# Mutations in an antibody Fv designed against barstar

The target is the RNase (barnase) inhibitor barstar from Micrococcaceae.

Target sequence: MRFVEARDVEAEIEAQCDEAQESGKLPLPVYPEPTKDDLMRAFARRLSFPSYFGRNLDAFADAMRDFTYAMTGPSTIILGEHEDMQGTDTMAAVEEILAETEDQASSVFPLEVVVVRAPRA

Starting Fv, numbered sequentially along each chain: VH: EVQLLESGGGLVQPGGSLRLSCAASGFTFSYQYMSWVRQAPGKGLEWVSTIIGGGGFTYYADSVQGRFTISRDNSKNTLYLQMNSLRAEDTAVYYCAKDLDPLYGRDFAYWGQGTLVTVSS VL: QSVLTQPPSASGTPGQRVTISCSGSSSNMERMYISWYQQLPGTAPKLLIYSNDERPSGVPDRFSGSKSGTSASLAISGLRSEDEADYYCQGDLVFDNPGVFGGGTKLTVL

This is the structural model for those sequences.
């Protein structure tokens, strides 16, 4: 799982999407508002989690695992990290689950995760 | 306030070409997924094409694949649709559409007023 | 690829509740997110419902959406004459072509 620092997080998400596409990977940008519920909703919508998805971290881990079984091509998740989420327990847990998901993905349809965040003040 | 204004519609012969433009304002254009949706006279809505914020990943309906090219110029906040090898069935009002939230998927919250393309001898 | 099916017409009288269905294959519908659009005559479509059951700001709560299994529904309560319009469902699914619209439903207010 790769971390990228940029002063303009939105512009860097776009650049990472372009880079993924140039490498033949489907770009999957996620840049939610800085609440746990908005983060879970953004992932569910972008990655097409099923309608029974509970919006909690245990359900997120299960849904991410199931997402790897639904993949039909190499993909890159580009997560924008809001400043208000930096250093939170929620963001740390999400990033850990994403790292585990990246490792669990098959070599036929590999998953890359890139986290984009602003430099610390 | 979000505003979308399509232009470039008109009368063209079968086999001809036409380029549509959509001028966008009131939001950060470079991050937004942008789409074209068309409606033939007296018919339903048909999605035509979608482009991601950076412009590198594009999607097309089967009916236009290989004939239409979606593009964008983020420095001018403008979306384009290049239409080649036009057919009578391409006659429609063409709408430019923007998602409600670029991180939630394809929920077309904002629409232009449309531009009419007529393909006739 | 994906197909969404709507009844071609629906009707009701002022003050009634009407529903409009949108159905697709079970293999896609479980993970598909449904939006609904209203199109008044001579105008661009307007988003009524997104993500199956969410309303954008400014849409009255008498419009509601739901999804169960292979079917989604738009419900309009307290029907008004200005609700006479065409209504479209649209589905979105990762790894598939985006933007699939249903065929539309013409709602007549009697």
């Amino acid at each position: 799982m790769r971390f990228v620092e940029a002063r303009d997080v939105e512009a860097e998400i776009e650049a990472q999407c372009d880079e993924a596409q140039e490498s033949g990977k489907l770009p999957l940008p996620v840049y939610p508002e800085p609440t746990k519920d908005d983060l879970m909703r953004a992932f569910a919508r972008r990655l097409s989690f099923p309608s029974y998805f509970g919006r909690n971290l245990d359900a997120f881990a299960d849904a991410m695992r199931d997402f790897t079984y639904a993949m039909t091509g190499p993909s890159t998740i580009i997560l924008g990290e809001h400043e208000d989420m930096q250093g939170t327990d929620t963001m740390a847990a999400v990033e850990e689950i994403l790292a585990e998901t990246e490792d669990q993905a098959s070599s036929v349809f590999p998953l890359e995760v890139v986290v984009v965040r602003a430099p610390r003040a | 306030e979000v505003q979308l204004l399509e232009s470039g519609g008109g009368l063209v012969q079968p086999g001809g070409s036409l380029r549509l433009s959509c001028a966008a304002s009131g939001f950060t254009f470079s991050y937004q997924y942008m789409s074209w949706v068309r409606q033939a006279p007296g018919k339903g809505l048909e999605w035509v094409s979608t482009i991601i914020g950076g412009g590198g990943f594009t999607y097309y309906a089967d009916s236009v694949q290989g004939r239409f090219t979606i593009s964008r110029d983020n420095s001018k906040n403008t979306l384009y649709l290049q239409m080649n090898s036009l057919r009578a069935e391409d006659t429609a009002v063409y709408y430019c559409a923007k998602d409600l939230d670029p991180l939630y998927g394809r929920d077309f919250a904002y629409w232009g007023q449309g531009t009419l393309v007529t393909v006739s001898s | 690829q994906s197909v969404l099916t709507q009844p071609p017409s629906a009707s009701g009288t002022p003050g009634q509740r009407v529903t409009i269905s949108c159905s697709g294959s079970s293999s896609n519908m479980e993970r598909m997110y449904i939006s609904w659009y209203q199109q008044l005559p001579g105008t661009a479509p307007k988003l009524l419902i997104y993500s199956n059951d969410e309303r954008p700001s400014g849409v009255p709560d008498r419009f509601s959406g739901s999804k169960s299994g292979t079917s989604a529904s738009l419900a309009i309560s307290g029907l008004r004459s200005e609700d006479e319009a065409d209504y479209y469902c649209q589905g979105d699914l990762v790894f598939d072509n985006p933007g699939v619209f249903g065929g539309g439903t013409k709602l007549t207010v009697l």

Every structure and binding outcome described here is computed rather than measured.

## 1. VH G56L and VL S51R

In the starting design, the initial reference, the VH G56 backbone hydrogen-bonds to target Q21, and VL S51 to target R45. Modelled with the target, the variant appears a far weaker binder. No reliable pose emerges; crowding by leucine or repulsion between the arginines could be responsible.

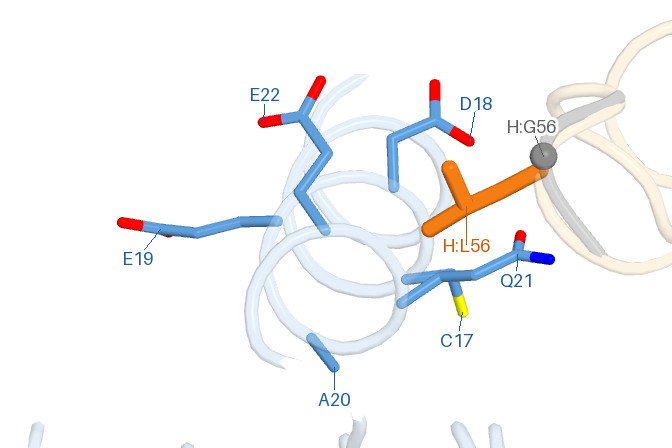
VH G56L overlaid on the reference pose near target C17 to E22, with the old residue gray, the new orange and the target blue. Only one of the repeated predictions is pictured each time, with dashes for its possible hydrogen bonds; the text follows the consensus of the predictions, so the two can differ.

## 2. VH G56S and VL D92I

VH G56 bonds to target Q21, while VL D92 forms a salt bridge with target R45. Predicted binding is worse than that of the reference. Both interactions disappear: serine only grazes target E22, and isoleucine target S48. The lost charge pair plausibly contributes.

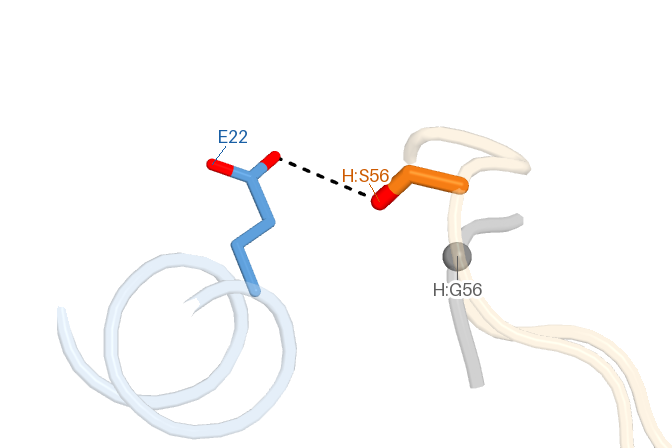
VH G56S beside target E22, with the reference overlaid on the new pose.

## 3. VH F57L and VH L103F

VH F57 rests against target Q21, L26 and P27, and VH L103 against target P29 and Y31. One would expect this variant to bind more tightly, and it becomes the reference. VH L57 loses target L26 but adds a backbone hydrogen bond to Q21. VH F103 extends to target E10 and I13 and makes a backbone hydrogen bond to R46. Its ring may fill this patch better, although neither mutation is tested alone.

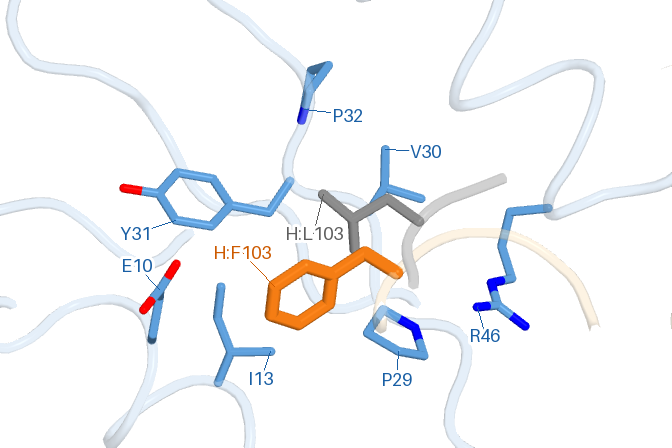
VH L103F among target E10, I13, P29, Y31 and R46.

## 4. VH D101R and VL N97G

Neither original residue touches the target consistently. The variant is predicted to bind far better, and both mutations are carried forward. VH R101 forms a salt bridge with target D38, despite lying near the positive R41, while VL G97 makes no lasting contact. The bridge is a likely contributor, but glycine may also help by relaxing its loop.

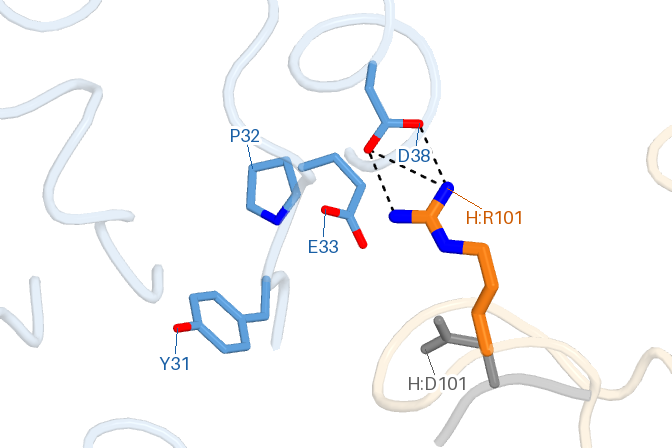
VH D101R near target Y31, P32, E33 and D38.

## 5. VH R101D and VH F103L

VH R101 pairs with target D38, and VH F103 covers target E10, I13, E14, P29 and Y31. In the modelled complex, this double reversion looks a much weaker binder. The bridge vanishes and leucine only brushes target Y31, suggesting that the charge pair, the aromatic packing or both matter.

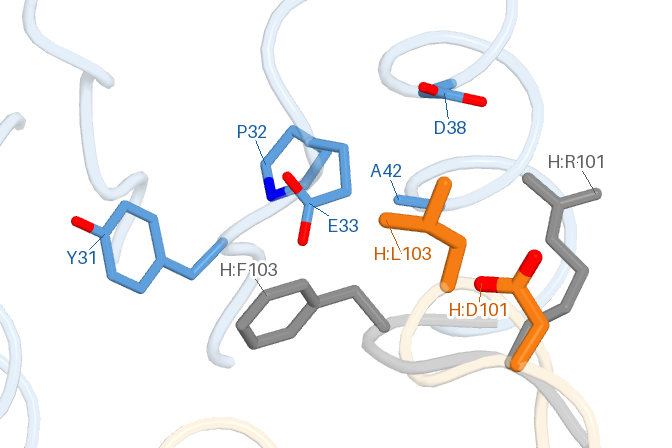
VH F103L and VH R101D near target Y31, D38 and A42, with the reference overlaid on the new pose.

## 6. VH G56K and VL Y33R

VH G56 lightly touches target D18 and Q21. VL Y33 hydrogen-bonds to the target backbone at A44 and F49 and lies against A44, R45 and S48. Computed binding falls far below that of the reference. Both replacements make only glancing contacts, and VH R101 loses its bridge. Arginine probably suits the space beside target R45 poorly.

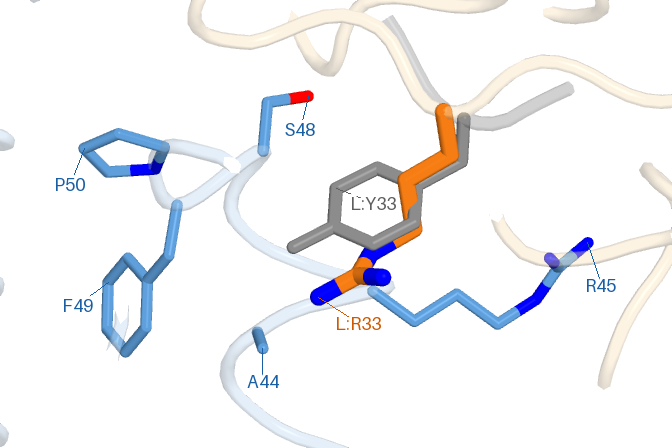
VL Y33R beside target A44, R45, S48 and F49.

## 7. VL Y33I

Here VL Y33, with its packing and bonds to the target backbone, changes alone. The variant would be expected to bind much more weakly. Isoleucine contacts only target R45, and the VH R101 bridge is lost. Hydrophobic bulk apparently cannot replace tyrosine's reach and hydroxyl group.

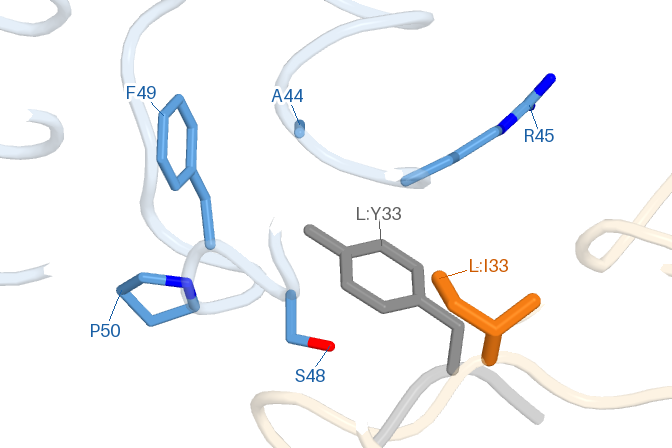
VL Y33I beside target A44, R45, S48 and F49.

## 8. VL R31Q

VL R31 hydrogen-bonds to the backbone of target S48 and leans on S48 and P50. The variant binds far worse in the prediction. Glutamine retains only target P50, and VL D92 loses its bridge to target R45. The shorter side chain may be unable to secure this target loop.

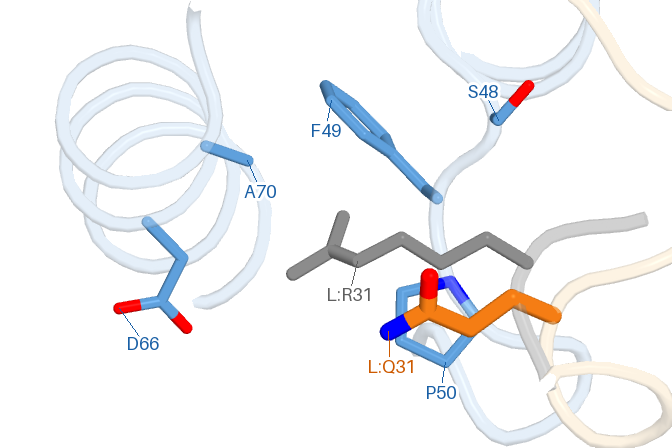
VL R31Q near target S48, F49, P50 and D66.

## 9. VH G53D and VH G56Q

The VH G53 backbone bonds to target E14, while VH G56 skims target D18 and Q21. As modelled, the variant seems a far weaker binder. Both new residues hydrogen-bond to target Q21, but the pose shifts and VH positions 53 and 54 lose their bonds to target E14. Added side chains may prevent the loop's close approach.

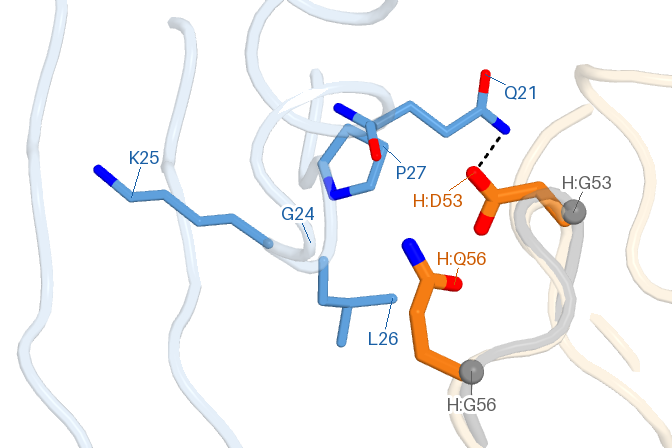
VH G53D and VH G56Q near target Q21, L26 and P27, with the reference overlaid on the new pose.

## 10. VH G54N

VH G54 makes a backbone hydrogen bond to target E14. Predicted binding after the mutation is far worse than the reference's. Asparagine loses that bond and makes only marginal contact with target D18, Q21 and E22. Glycine's small size or backbone freedom probably permits the original geometry.

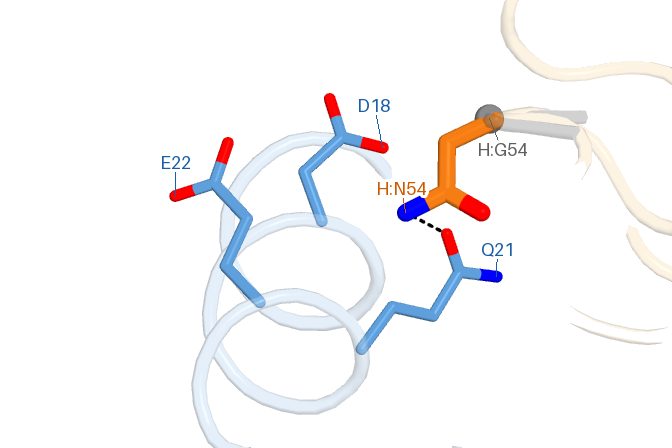
VH G54N near target D18, Q21 and E22, with the reference overlaid on the new pose.

## 11. VL Y33L and VL F95K

VL Y33 bonds to target A44 and F49, and VL F95 sits against target L26, F67, A70 and M71. One would expect much weaker binding from this variant. Its pose is too uncertain to assign contacts. Leucine lacks the hydroxyl and lysine brings charge to a nonpolar patch, so either could be harmful.

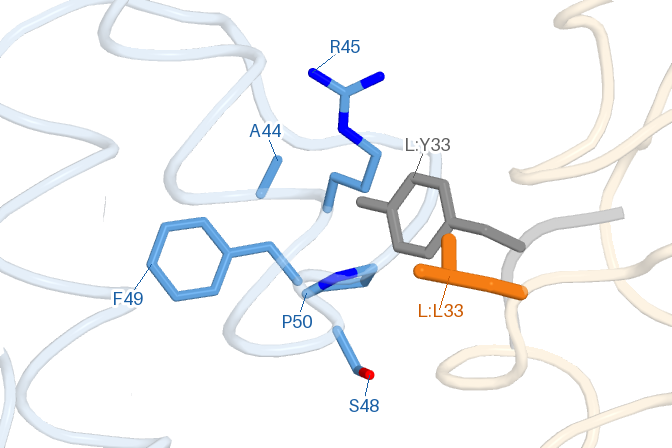
VL Y33L with target A44, R45, S48 and F49.

## 12. VH Y31K and VH Y104Q

VH Y31 hydrogen-bonds to target D8 and contacts E10, while VH Y104 lies against target A42 and R45. The variant is computed to bind far worse. Lysine pairs with target E14 and glutamine bonds to target R46, but the pose shifts, breaking the VH G54 bond and VH R101 bridge. The new polar contacts apparently fail to compensate.

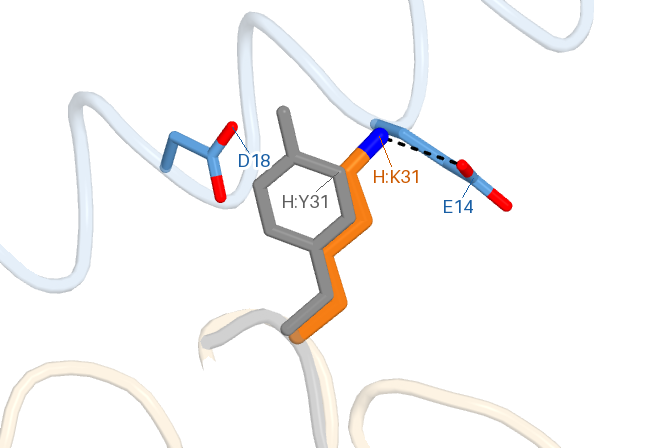
VH Y31K near target E14 and D18, with the reference overlaid on the new pose.

## 13. VH Y104P

VH Y104, which covers target A42 and R45, now changes alone. Modelled in complex, the variant appears a much weaker binder. Proline meets target R46 instead, VH R101 loses its bridge, and VH F103 releases target E10 and I13. Besides removing the aromatic ring, proline may distort CDR-H3.

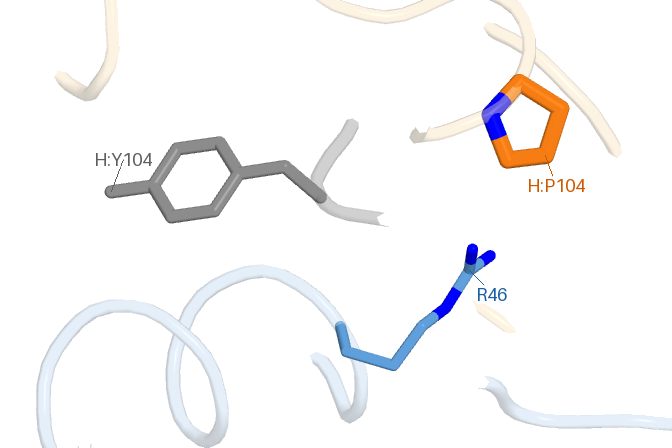
VH Y104P beside target R46, with the reference overlaid on the new pose.

## 14. VH Y59W

VH Y59, in CDR-H2, has no persistent target contact. Predicted binding is better than that of the reference, which this variant replaces. Tryptophan just reaches target L26, and VH F103 loses contact with target E14. These small changes do not explain the gain.

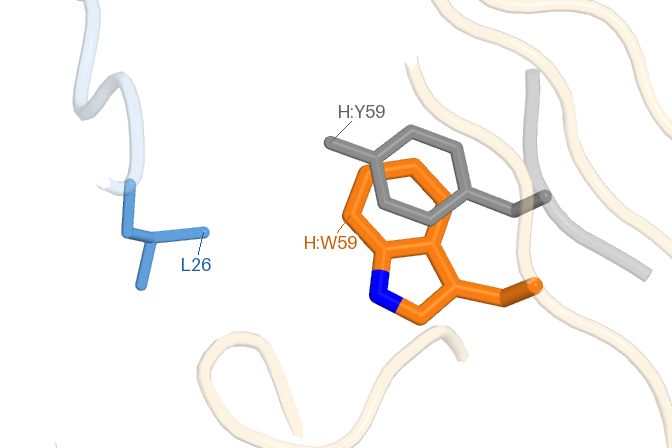
VH Y59W beside target L26.

## 15. VH Y104W and VL F95V

VH Y104 contacts target A42 and R45, and VL F95 now rests on target L47, S48 and F67. The variant is expected to bind more weakly than the reference. Tryptophan adds contact with target R41 and a backbone hydrogen bond to R46, but valine disengages and VL E30 loses its backbone bond to target S51. The VL losses may outweigh any VH gain.

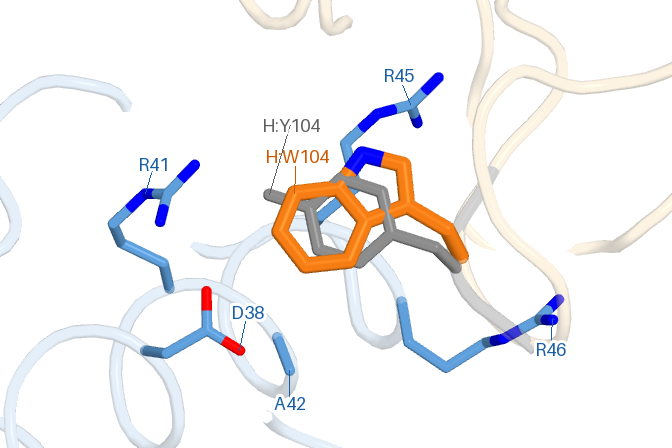
VH Y104W among target R41, A42, R45 and R46.

## Final design

The best design is variant 14, carrying VH F57L, Y59W, D101R and L103F with VL N97G. It has a confidently modelled interface and is predicted to bind far better than the starting Fv.

Final sequence: VH: EVQLLESGGGLVQPGGSLRLSCAASGFTFSYQYMSWVRQAPGKGLEWVSTIIGGGGLTWYADSVQGRFTISRDNSKNTLYLQMNSLRAEDTAVYYCAKDLRPFYGRDFAYWGQGTLVTVSS VL: QSVLTQPPSASGTPGQRVTISCSGSSSNMERMYISWYQQLPGTAPKLLIYSNDERPSGVPDRFSGSKSGTSASLAISGLRSEDEADYYCQGDLVFDGPGVFGGGTKLTVL

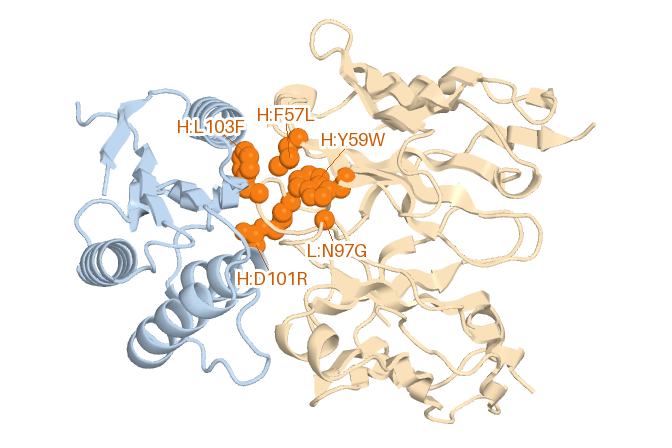
The final complex, with the target pale blue, the binder pale orange and mutated side chains as orange spheres.

## What the target wants from a binder

The predictions favor aromatic side chains across the interface. Single mutations support VL Y33, whose hydroxyl can reach the target backbone, VH Y104 over target A42 and R45, and VH W59, whose benefit is unexplained. Support for VH F103, VH Y31 and VL F95 comes only from paired changes.

They also favor arginine at VL 31 against target S48 and P50, and glycine at VH 54 beside target E14. Complementary charges appear useful, though none of these pairs is tested alone: VH R101 faces target D38, while VL D92 and VH D107 face target R45.

The predictions argue against adding side chains to the CDR-H2 glycines, putting proline at VH 104, or exchanging the aromatics above for aliphatic or polar residues, even when new hydrogen bonds form.